Designing an antibody Fv against an addiction module antitoxin

This site on the addiction module antitoxin poses a mixed chemical problem. Oily side chains on its helices and strands lie among lysines, arginines, acidic residues and exposed backbone. A binder has to cover the nonpolar surface without leaving buried polar groups short of partners. All structures and outcomes here are computed rather than measured, with effects on binding predicted from modelled interfaces.

Target: MALYKLKFKVTFQKDMRMIPAIDRKKIIQRIDSLAINPRPFGYKKLTTQNRYRIRQGDYRIVYEIFDEELIVWVVKVSHRKDIYRVSEEKEKFTARDAKRNNGRIAKNNT

Starting Fv: VH: QVQLVQSGAEVKKPGASVKVSCKASGYPFDDVFNHWVRQAPGQGLEWMGYISEFYGYNKYNEKFRGKATMTSDTSASTAYMELSSLRSDDTAVYYCARSNFFDQEKMYWGQGTTVTVSS VL: DIVMTQSPSTLSASVGDRVTITCKASQDISTYLAWYQQKPGKAPKLLISDAKNLQSGVPSRFSGSGSGTEFTLTISSLQPDDFATYFCQQRIGFPYTFGQGTKLEIK

Modelled complex:
């Protein structure tokens, strides 16, 4: 199994500053294991945008996998209670991914 | 600019311990990894490990587990490394180094601390 | 541990020469390799990150290349200030191992 370099987007930094220290420690430990296995038990693929989600306690960790470059980009962390904000972003991607229901997709760029 | 200033040289006898400090300025302490690197006389560089207090965990090179203990004091912007049960082959220059959590490839180095263990 | 092997161990060259130092990794490290310059009595200085990214303030005569398991540091026209020991370091797997070093001696 190849090792993956972990990289972190600024959005993740902002999220982590709002999280209690004890939870930050657990979240980082969960993320650290992605370097060895980026598709662990409990992962889910969120959209066609190559985004994935794992959980740590009440938190969702969103990340991207680039197998050719051996990179995991950690994108954001949100509390379960903030699901509407995460769903809103997912809904933007899911609107592009509506092909599962009616065969048309409208996509947003980055 | 980031500056890392380490504590002064130490001369110790076998069996003693030593605590090396590394004080940072010009850089947020809580978004960094504090690394420690050893260089024995005339030898290459060995990565000993790093610590991040903000995230509450560390990584040790297994070669130094039990020998080295890395800690930090965020309020003083200072990282520490303690070496226990010193032996003559612990004689080396010990460098602290710092990488940013979000730009991990950049490394800033302290000036080094010479630890000499002799009877 | 990922073993990093540099060659040559020592190198003698004249001012103006083109110098190449090789670093080999025991497994695929993608591009996560750094090059350092160390002068006697001084801390290492980061020259190149991510195999080829020249650090600010480093002369353009320094360049890096490679990916996977084989990497090179090149000095296109050796200057007197380049007398030093050079180390590579992999930055993908713990422990972050260094090569054994290459001592560059200027004649």
């Amino acid at each position: 199994m190849a090792l993956y370099k972990l990289k972190f987007k600024v959005t993740f930094q902002k999220d982590m500053r709002m999280i209690p220290a004890i939870d930050r420690k657990k979240i980082i430990q969960r993320i650290d294991s992605l370097a060895i296995n980026p598709r662990p038990f409990g992962y889910k693929k969120l959209t066609t945008q190559n985004r994935y989600r794992i959980r740590q306690g009440d938190y969702r960790i969103v990340y991207e996998i680039f197998d050719e470059e051996l990179i995991v980009w950690v994108v954001k962390v949100s509390h379960r209670k903030d699901i509407y904000r995460v769903s809103e972003e997912k809904e933007k991607f899911t609107a592009r991914d509506a092909k599962r229901n009616n065969g048309r997709i409208a996509k947003n760029n980055t | 600019q980031v500056q890392l200033v380490q504590s002064g040289a130490e001369v110790k006898k076998p069996g003693a311990s030593v605590k090396v400090s590394c004080k940072a300025s010009g850089y947020p302490f809580d978004d960094v990894f504090n690394h420690w690197v050893r260089q024995a006389p005339g030898q290459g560089l060995e990565w000993m490990g790093y610590i991040s207090e903000f995230y509450g965990y560390n990584k040790y090179n297994e070669k130094f587990r039990g020998k080295a203990t890395m800690t930090s004091d965020t309020s003083a912007s200072t990282a520490y490394m303690e070496l226990s049960s010193l032996r003559s082959d612990d004689t080396a220059v010990y460098y602290c180094a710092r990488s940013n959590f979000f730009d991990q490839e950049k490394m800033y180095w302290g000036q080094g601390t010479t630890v000499t263990v002799s009877s | 541990d990922i073993v990093m092997t540099q060659s040559p161990s020592t190198l003698s060259a004249s001012v103006g020469d083109r110098v190449t130092i090789t670093c080999k990794a025991s497994q695929d490290i993608s591009t996560y390799l750094a090059w350092y310059q160390q002068k006697p009595g001084k801390a290492p200085k980061l020259l190149i990150s991510d195999a080829k990214n020249l650090q600010s303030g480093v002369p353009s005569r320094f360049s890096g290349s490679g990916s996977g398991t084989e990497f090179t540091l090149t000095i296109s026209s050796l200057q007197p200030d380049d007398f030093a020991t050079y180390f590579c370091q992999q930055r993908i797997g713990f422990p972050y191992t260094f090569g054994q070093g290459t001592k560059l001696e200027i004649k």

Residues are numbered sequentially along each chain, not by an antibody scheme. Each round makes one swap in the running best, which is initially the starting Fv.

Round 1. Q: Heavy-chain Y57, in CDR-H2, rests against target I28. Does Y57F weaken or strengthen the grip? A: It weakens the predicted grip sharply and is dropped. The variant has no reliable modelled pose. Only a hydroxyl is removed, and the starting contacts do not explain why it matters so much.

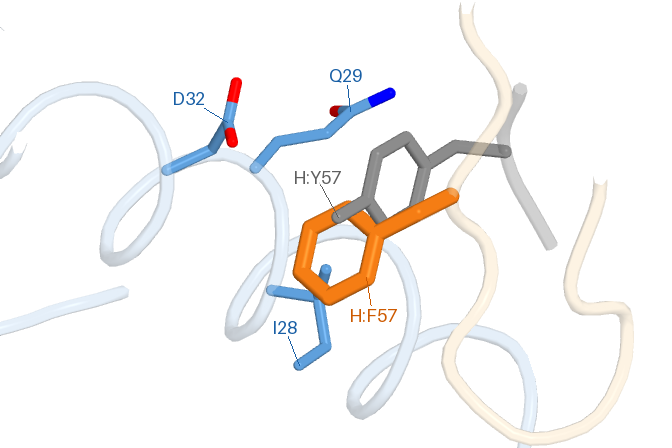
Heavy-chain Y57F is laid onto the earlier pose, with the old side chain gray, the new one orange and target I28, Q29 and D32 blue. Here and below, any dashes link polar atoms that lie close in one sampled model; some don't hold up in repeat predictions, and the text doesn't count them.

Round 2. Q: Heavy-chain F102, in CDR-H3, lies against target F8 and Q13. What is the binding verdict on F102Y? A: Indifferent, with no real predicted change, so phenylalanine stays. Tyrosine touches target V10 and Q13 and hydrogen-bonds to the latter, but leaves F8. The gains and the loss may cancel.

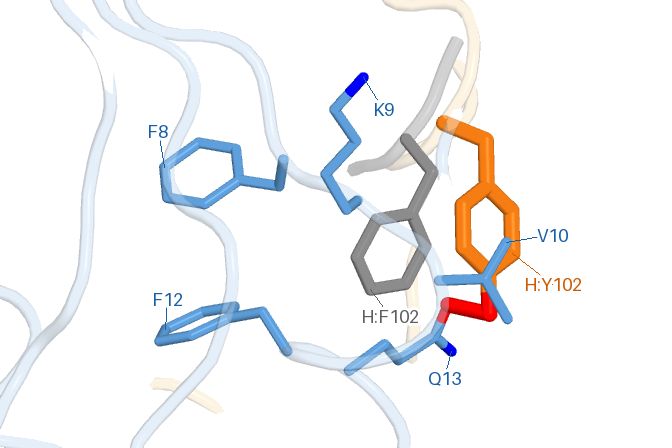
Heavy-chain F102Y is shown with target F8, V10 and Q13.

Round 3. Q: Light-chain Y32, in CDR-L1, leans on target K5 and hydrogen-bonds to the backbone of target E69. Does the Y32E variant hold on as well as before? A: No, it is predicted to hold far less well and is discarded. No dependable pose emerges. Glutamate might attract lysine, but it lacks the ring and the hydrogen-bond donor that probably secure this spot.

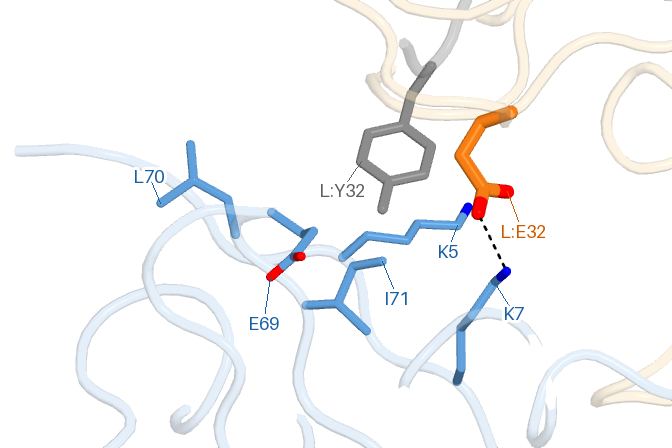
Light-chain Y32E is shown with target K5, E69 and I71.

Round 4. Q: Heavy-chain F102 still contacts target F8 and Q13. Does F102L lose or gain affinity? A: It gains a great deal of predicted affinity and becomes the running best. Leucine keeps both contacts and adds target V10. A smaller, branched side chain seems to fit this largely nonpolar patch better than either aromatic ring.

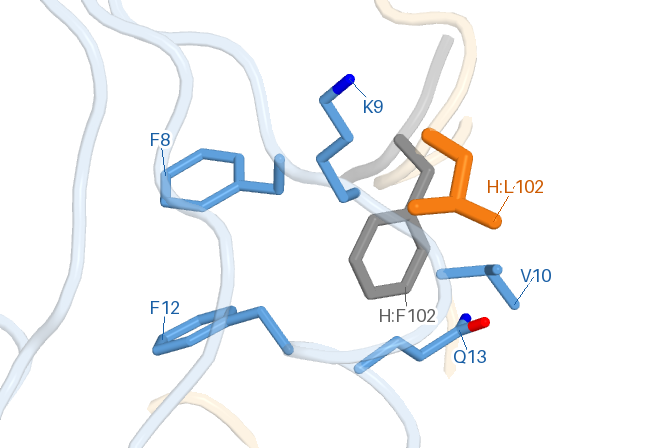
Heavy-chain F102L is shown with target F8, V10 and Q13.

Round 5. Q: Heavy-chain Y57 now touches target I28 and D32 and hydrogen-bonds to that aspartate. Should Y57F bind worse than the running best? A: Yes, it is predicted to bind far worse, so tyrosine stays. The variant cannot be placed with confidence. Phenylalanine cannot donate a hydrogen bond to the carboxylate, which suggests a reason for round 1 as well.

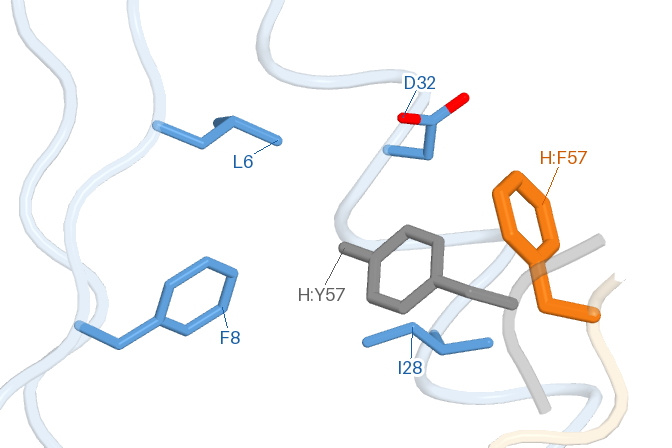
Heavy-chain Y57F is shown with target L6, F8, I28 and D32.

Round 6. Q: Light-chain F94, in CDR-L3, makes no consistent contact with the target. Does F94T weaken or strengthen the grip? A: It strengthens the predicted grip and is carried forward with heavy-chain F102L. Threonine has no regular target partner either, but light-chain D28 and I92 now reach target L70, and light-chain Y32 reaches target I71. Removing the bulky ring may let the neighboring loops settle closer.

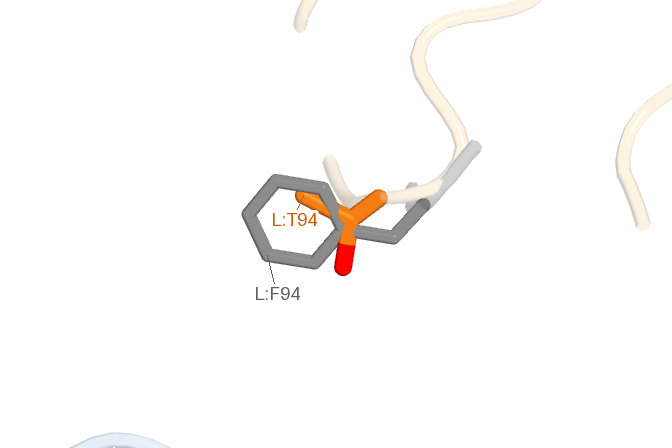
Light-chain F94T is shown with no target residue near enough to draw.

Round 7. Q: Heavy-chain F101, in CDR-H3, nestles against target F8, F12 and Q13. What is the verdict on F101I? A: Indifferent: predicted binding hardly changes, and the swap is not kept. Isoleucine retains only target F8, so nonpolar cover of that ring may be the main job here.

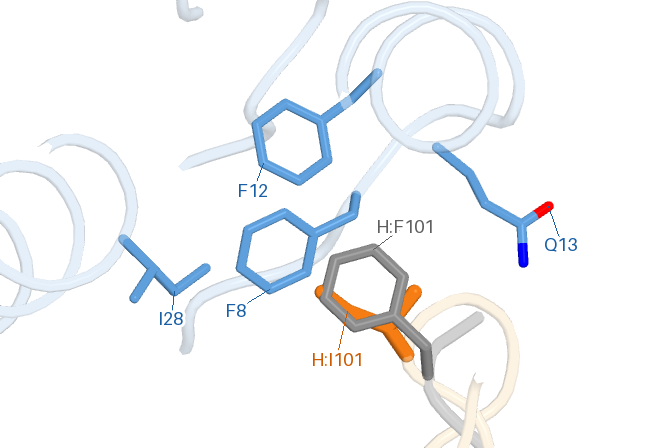
Heavy-chain F101I is shown with target F8, F12, Q13 and I28.

Round 8. Q: Light-chain R91, in CDR-L3, makes a backbone hydrogen bond to target K5 while bringing a like charge close to it. Does R91N hold on as well? A: Yes, about as well by prediction, and the running best stands. Asparagine keeps the backbone bond, adds another hydrogen bond to the lysine and removes the like charge. However, heavy-chain E105 loses its salt bridge to that same lysine, which may offset the benefit.

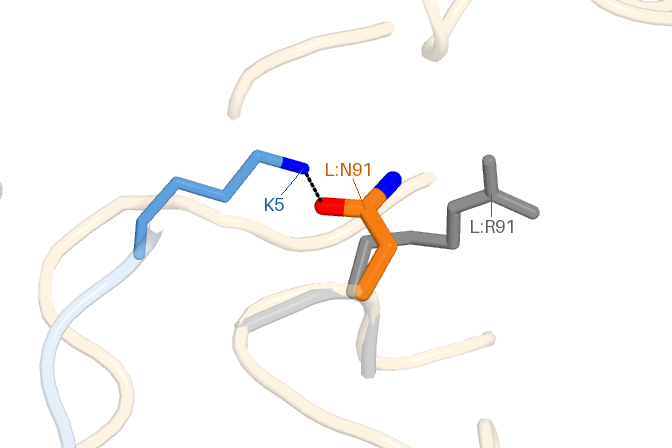
Light-chain R91N is shown with target K5.

Round 9. Q: Heavy-chain Q104, in CDR-H3, only grazes target L6 and F8. Does Q104A lose or gain affinity? A: It loses predicted affinity and is dropped. Alanine makes no lasting target contact. Glutamine may fill space or support the loop, but such faint contacts do not settle the cause.

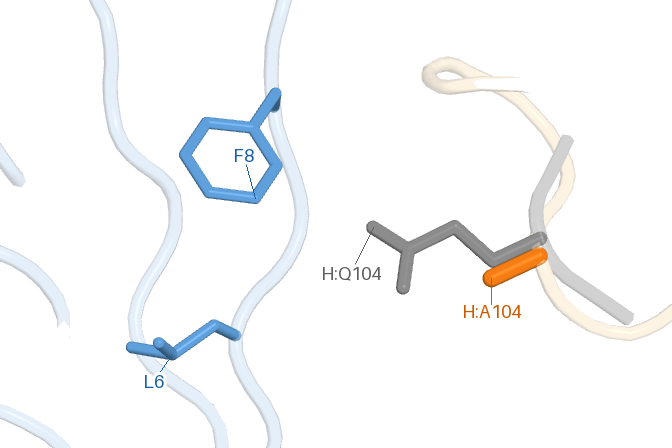
Heavy-chain Q104A is shown with target L6 and F8.

Round 10. Q: Heavy-chain Y57 now lies along target I28, Q29 and D32, still hydrogen-bonded to the aspartate. Should Y57F bind worse in this setting? A: Yes, computed binding is far worse, and tyrosine again stays. Once more there is no trustworthy pose. The same result in three backgrounds points to a need for the hydroxyl.

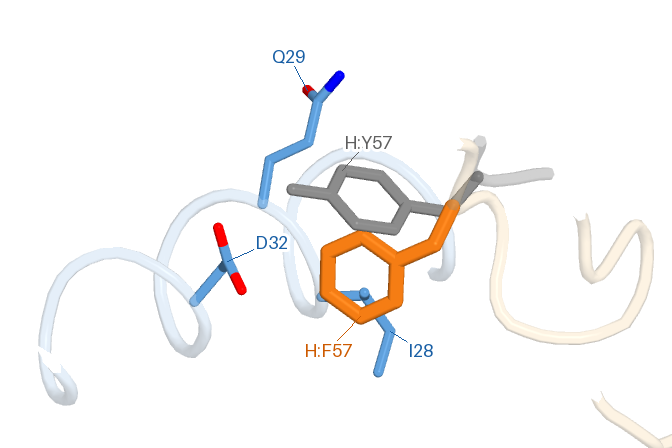
Heavy-chain Y57F is laid onto the earlier pose beside target I28, Q29 and D32.

Round 11. Q: Light-chain Y32 touches target K5 and I71 and hydrogen-bonds to the backbone of target E69. Does Y32M weaken or strengthen the grip? A: It weakens the modelled grip greatly and is set aside. Methionine keeps the lysine contact but loses the other two interactions. Light-chain R91 no longer holds its charge near the lysine, yet any relief seems too small to make up for the missing ring and hydroxyl.

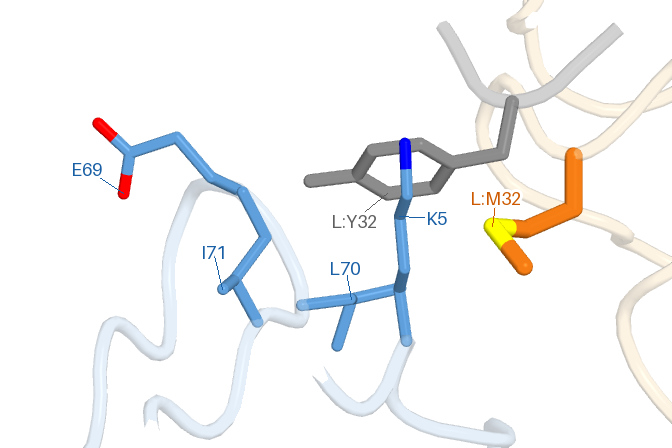
Light-chain Y32M is shown with target K5, E69 and I71.

Round 12. Q: Heavy-chain L102 fits against target F8, V10 and Q13. What is the verdict on L102Y? A: Unfavorable: predicted binding is weaker, so leucine stays. Tyrosine touches target V10 and Q13 but again misses F8. Heavy-chain D31 also loses its hydrogen bond to target Q13, and heavy-chain E105 its salt bridge to target K5. The ring probably fits less neatly, so a residue that ties with phenylalanine falls short of leucine.

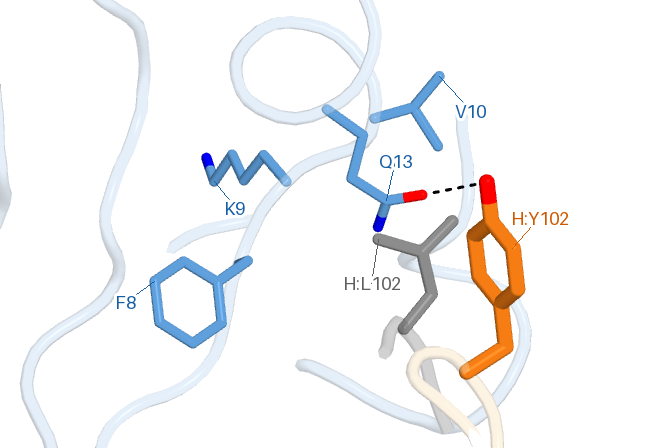
Heavy-chain L102Y is shown with target F8, V10 and Q13.

Round 13. Q: Light-chain Q27, in CDR-L1, just brushes target L3. Does Q27F hold on as well as before? A: Yes, it is expected to hold about as well, and glutamine is retained. Phenylalanine lies against target A2 and L3. These residues near the chain's tip may be too mobile or exposed for extra contact to help.

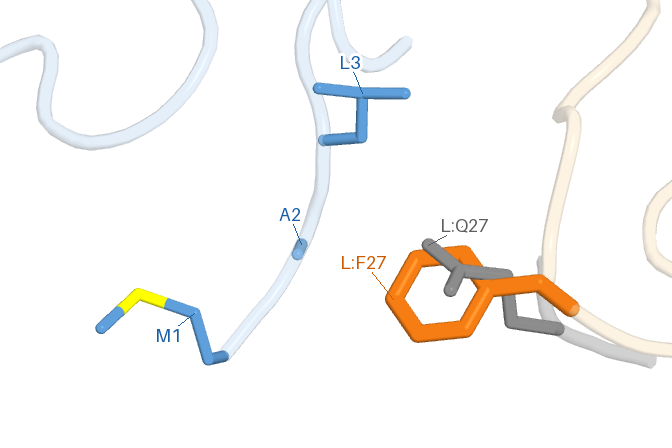
Light-chain Q27F is shown with target M1, A2 and L3.

Round 14. Q: Light-chain D28, in CDR-L1, sits against target L70. Does D28Y lose or gain affinity? A: It loses computed affinity and is not kept. Tyrosine touches the same leucine, while the salt bridge from heavy-chain E105 moves from target K5 to K7. The added bulk may shift the interface, or the lost negative charge may matter against this basic target.

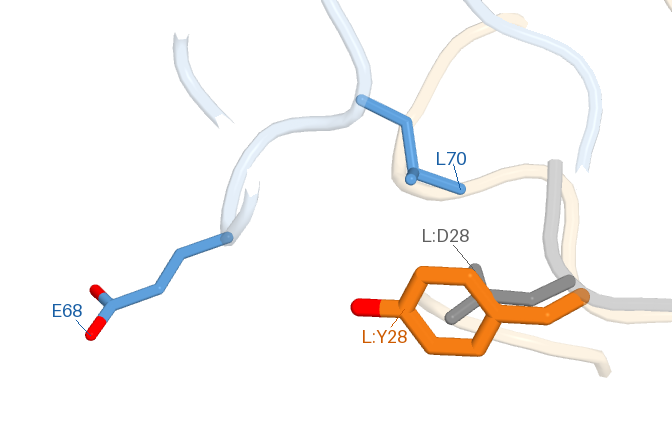
Light-chain D28Y is shown with target E68 and L70.

Round 15. Q: Light-chain Y32 still spans target K5, I71 and the E69 backbone. Should Y32R bind worse than the running best? A: Yes, far worse by prediction, so it is dropped. No convincing pose is found. Arginine would put a positive charge beside the lysine and, like glutamate and methionine, probably cannot reproduce tyrosine's shape and hydrogen bond together.

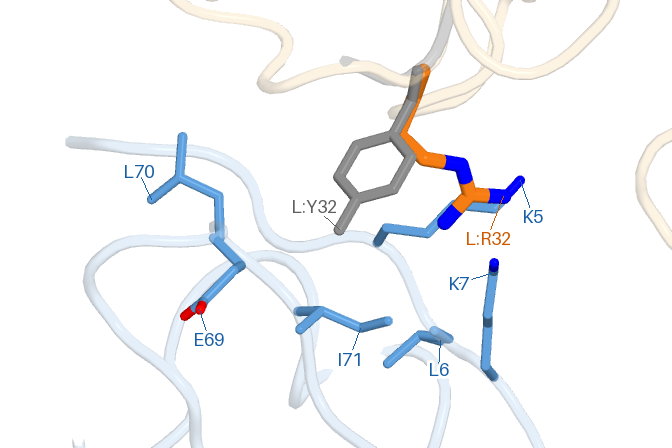
Light-chain Y32R is laid onto the earlier pose beside target K5, E69 and I71.

Round 16. Q: Heavy-chain Y55, in CDR-H2, covers target M16 and I28. Does Y55N weaken or strengthen the grip? A: It weakens the predicted grip severely, and tyrosine stays. The variant's placement is uncertain. Asparagine is likely too short and polar to cover these oily helix residues.

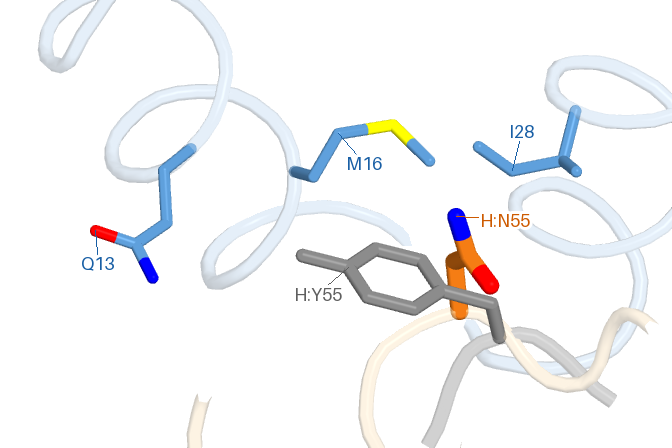
Heavy-chain Y55N is laid onto the earlier pose beside target Q13, M16 and I28.

The overall best design carries heavy-chain F102L and light-chain F94T. It is predicted to bind far better than the start, and its interface is modelled with confidence.

Final Fv: VH: QVQLVQSGAEVKKPGASVKVSCKASGYPFDDVFNHWVRQAPGQGLEWMGYISEFYGYNKYNEKFRGKATMTSDTSASTAYMELSSLRSDDTAVYYCARSNFLDQEKMYWGQGTTVTVSS VL: DIVMTQSPSTLSASVGDRVTITCKASQDISTYLAWYQQKPGKAPKLLISDAKNLQSGVPSRFSGSGSGTEFTLTISSLQPDDFATYFCQQRIGTPYTFGQGTKLEIK

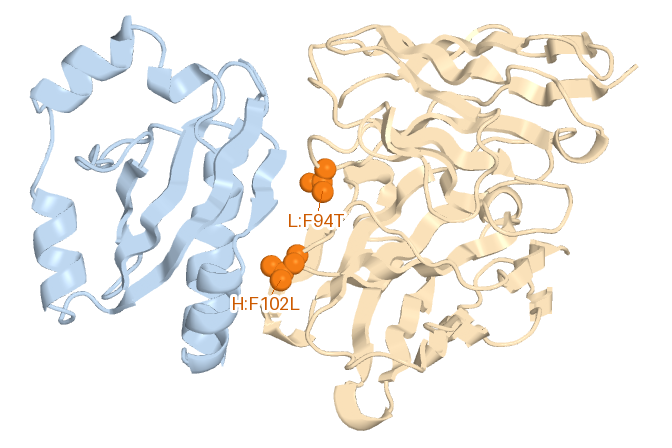
The final complex shows the target in pale blue and the binder in pale orange, with heavy-chain F102L and light-chain F94T as orange spheres.

Against the target's helices, the predictions favor tyrosine at heavy-chain 55, covering target M16 and I28, and at heavy-chain 57, with a hydroxyl for target D32. Around target F8, they favor leucine over either tested ring at heavy-chain 102, accept phenylalanine or isoleucine at 101, and prefer glutamine to alanine at 104. The model also pairs heavy-chain D31 with target R17 and heavy-chain K59 with target D32, and lays heavy-chain F54 against target R17 and R24, though no swap tests these.

Along the target's strands, the predictions favor tyrosine at light-chain 32, where it reaches target K5, I71 and the E69 backbone, and threonine over phenylalanine at light-chain 94. They disfavor trading light-chain Y32 for a charged or flexible side chain, removing the hydroxyl of heavy-chain Y57, making heavy-chain 55 small and polar, or putting tyrosine at light-chain 28. Added contacts at light-chain 27 and 91 bring no predicted gain, so the priority is to preserve the three tyrosines and a snug nonpolar fit at heavy-chain 102.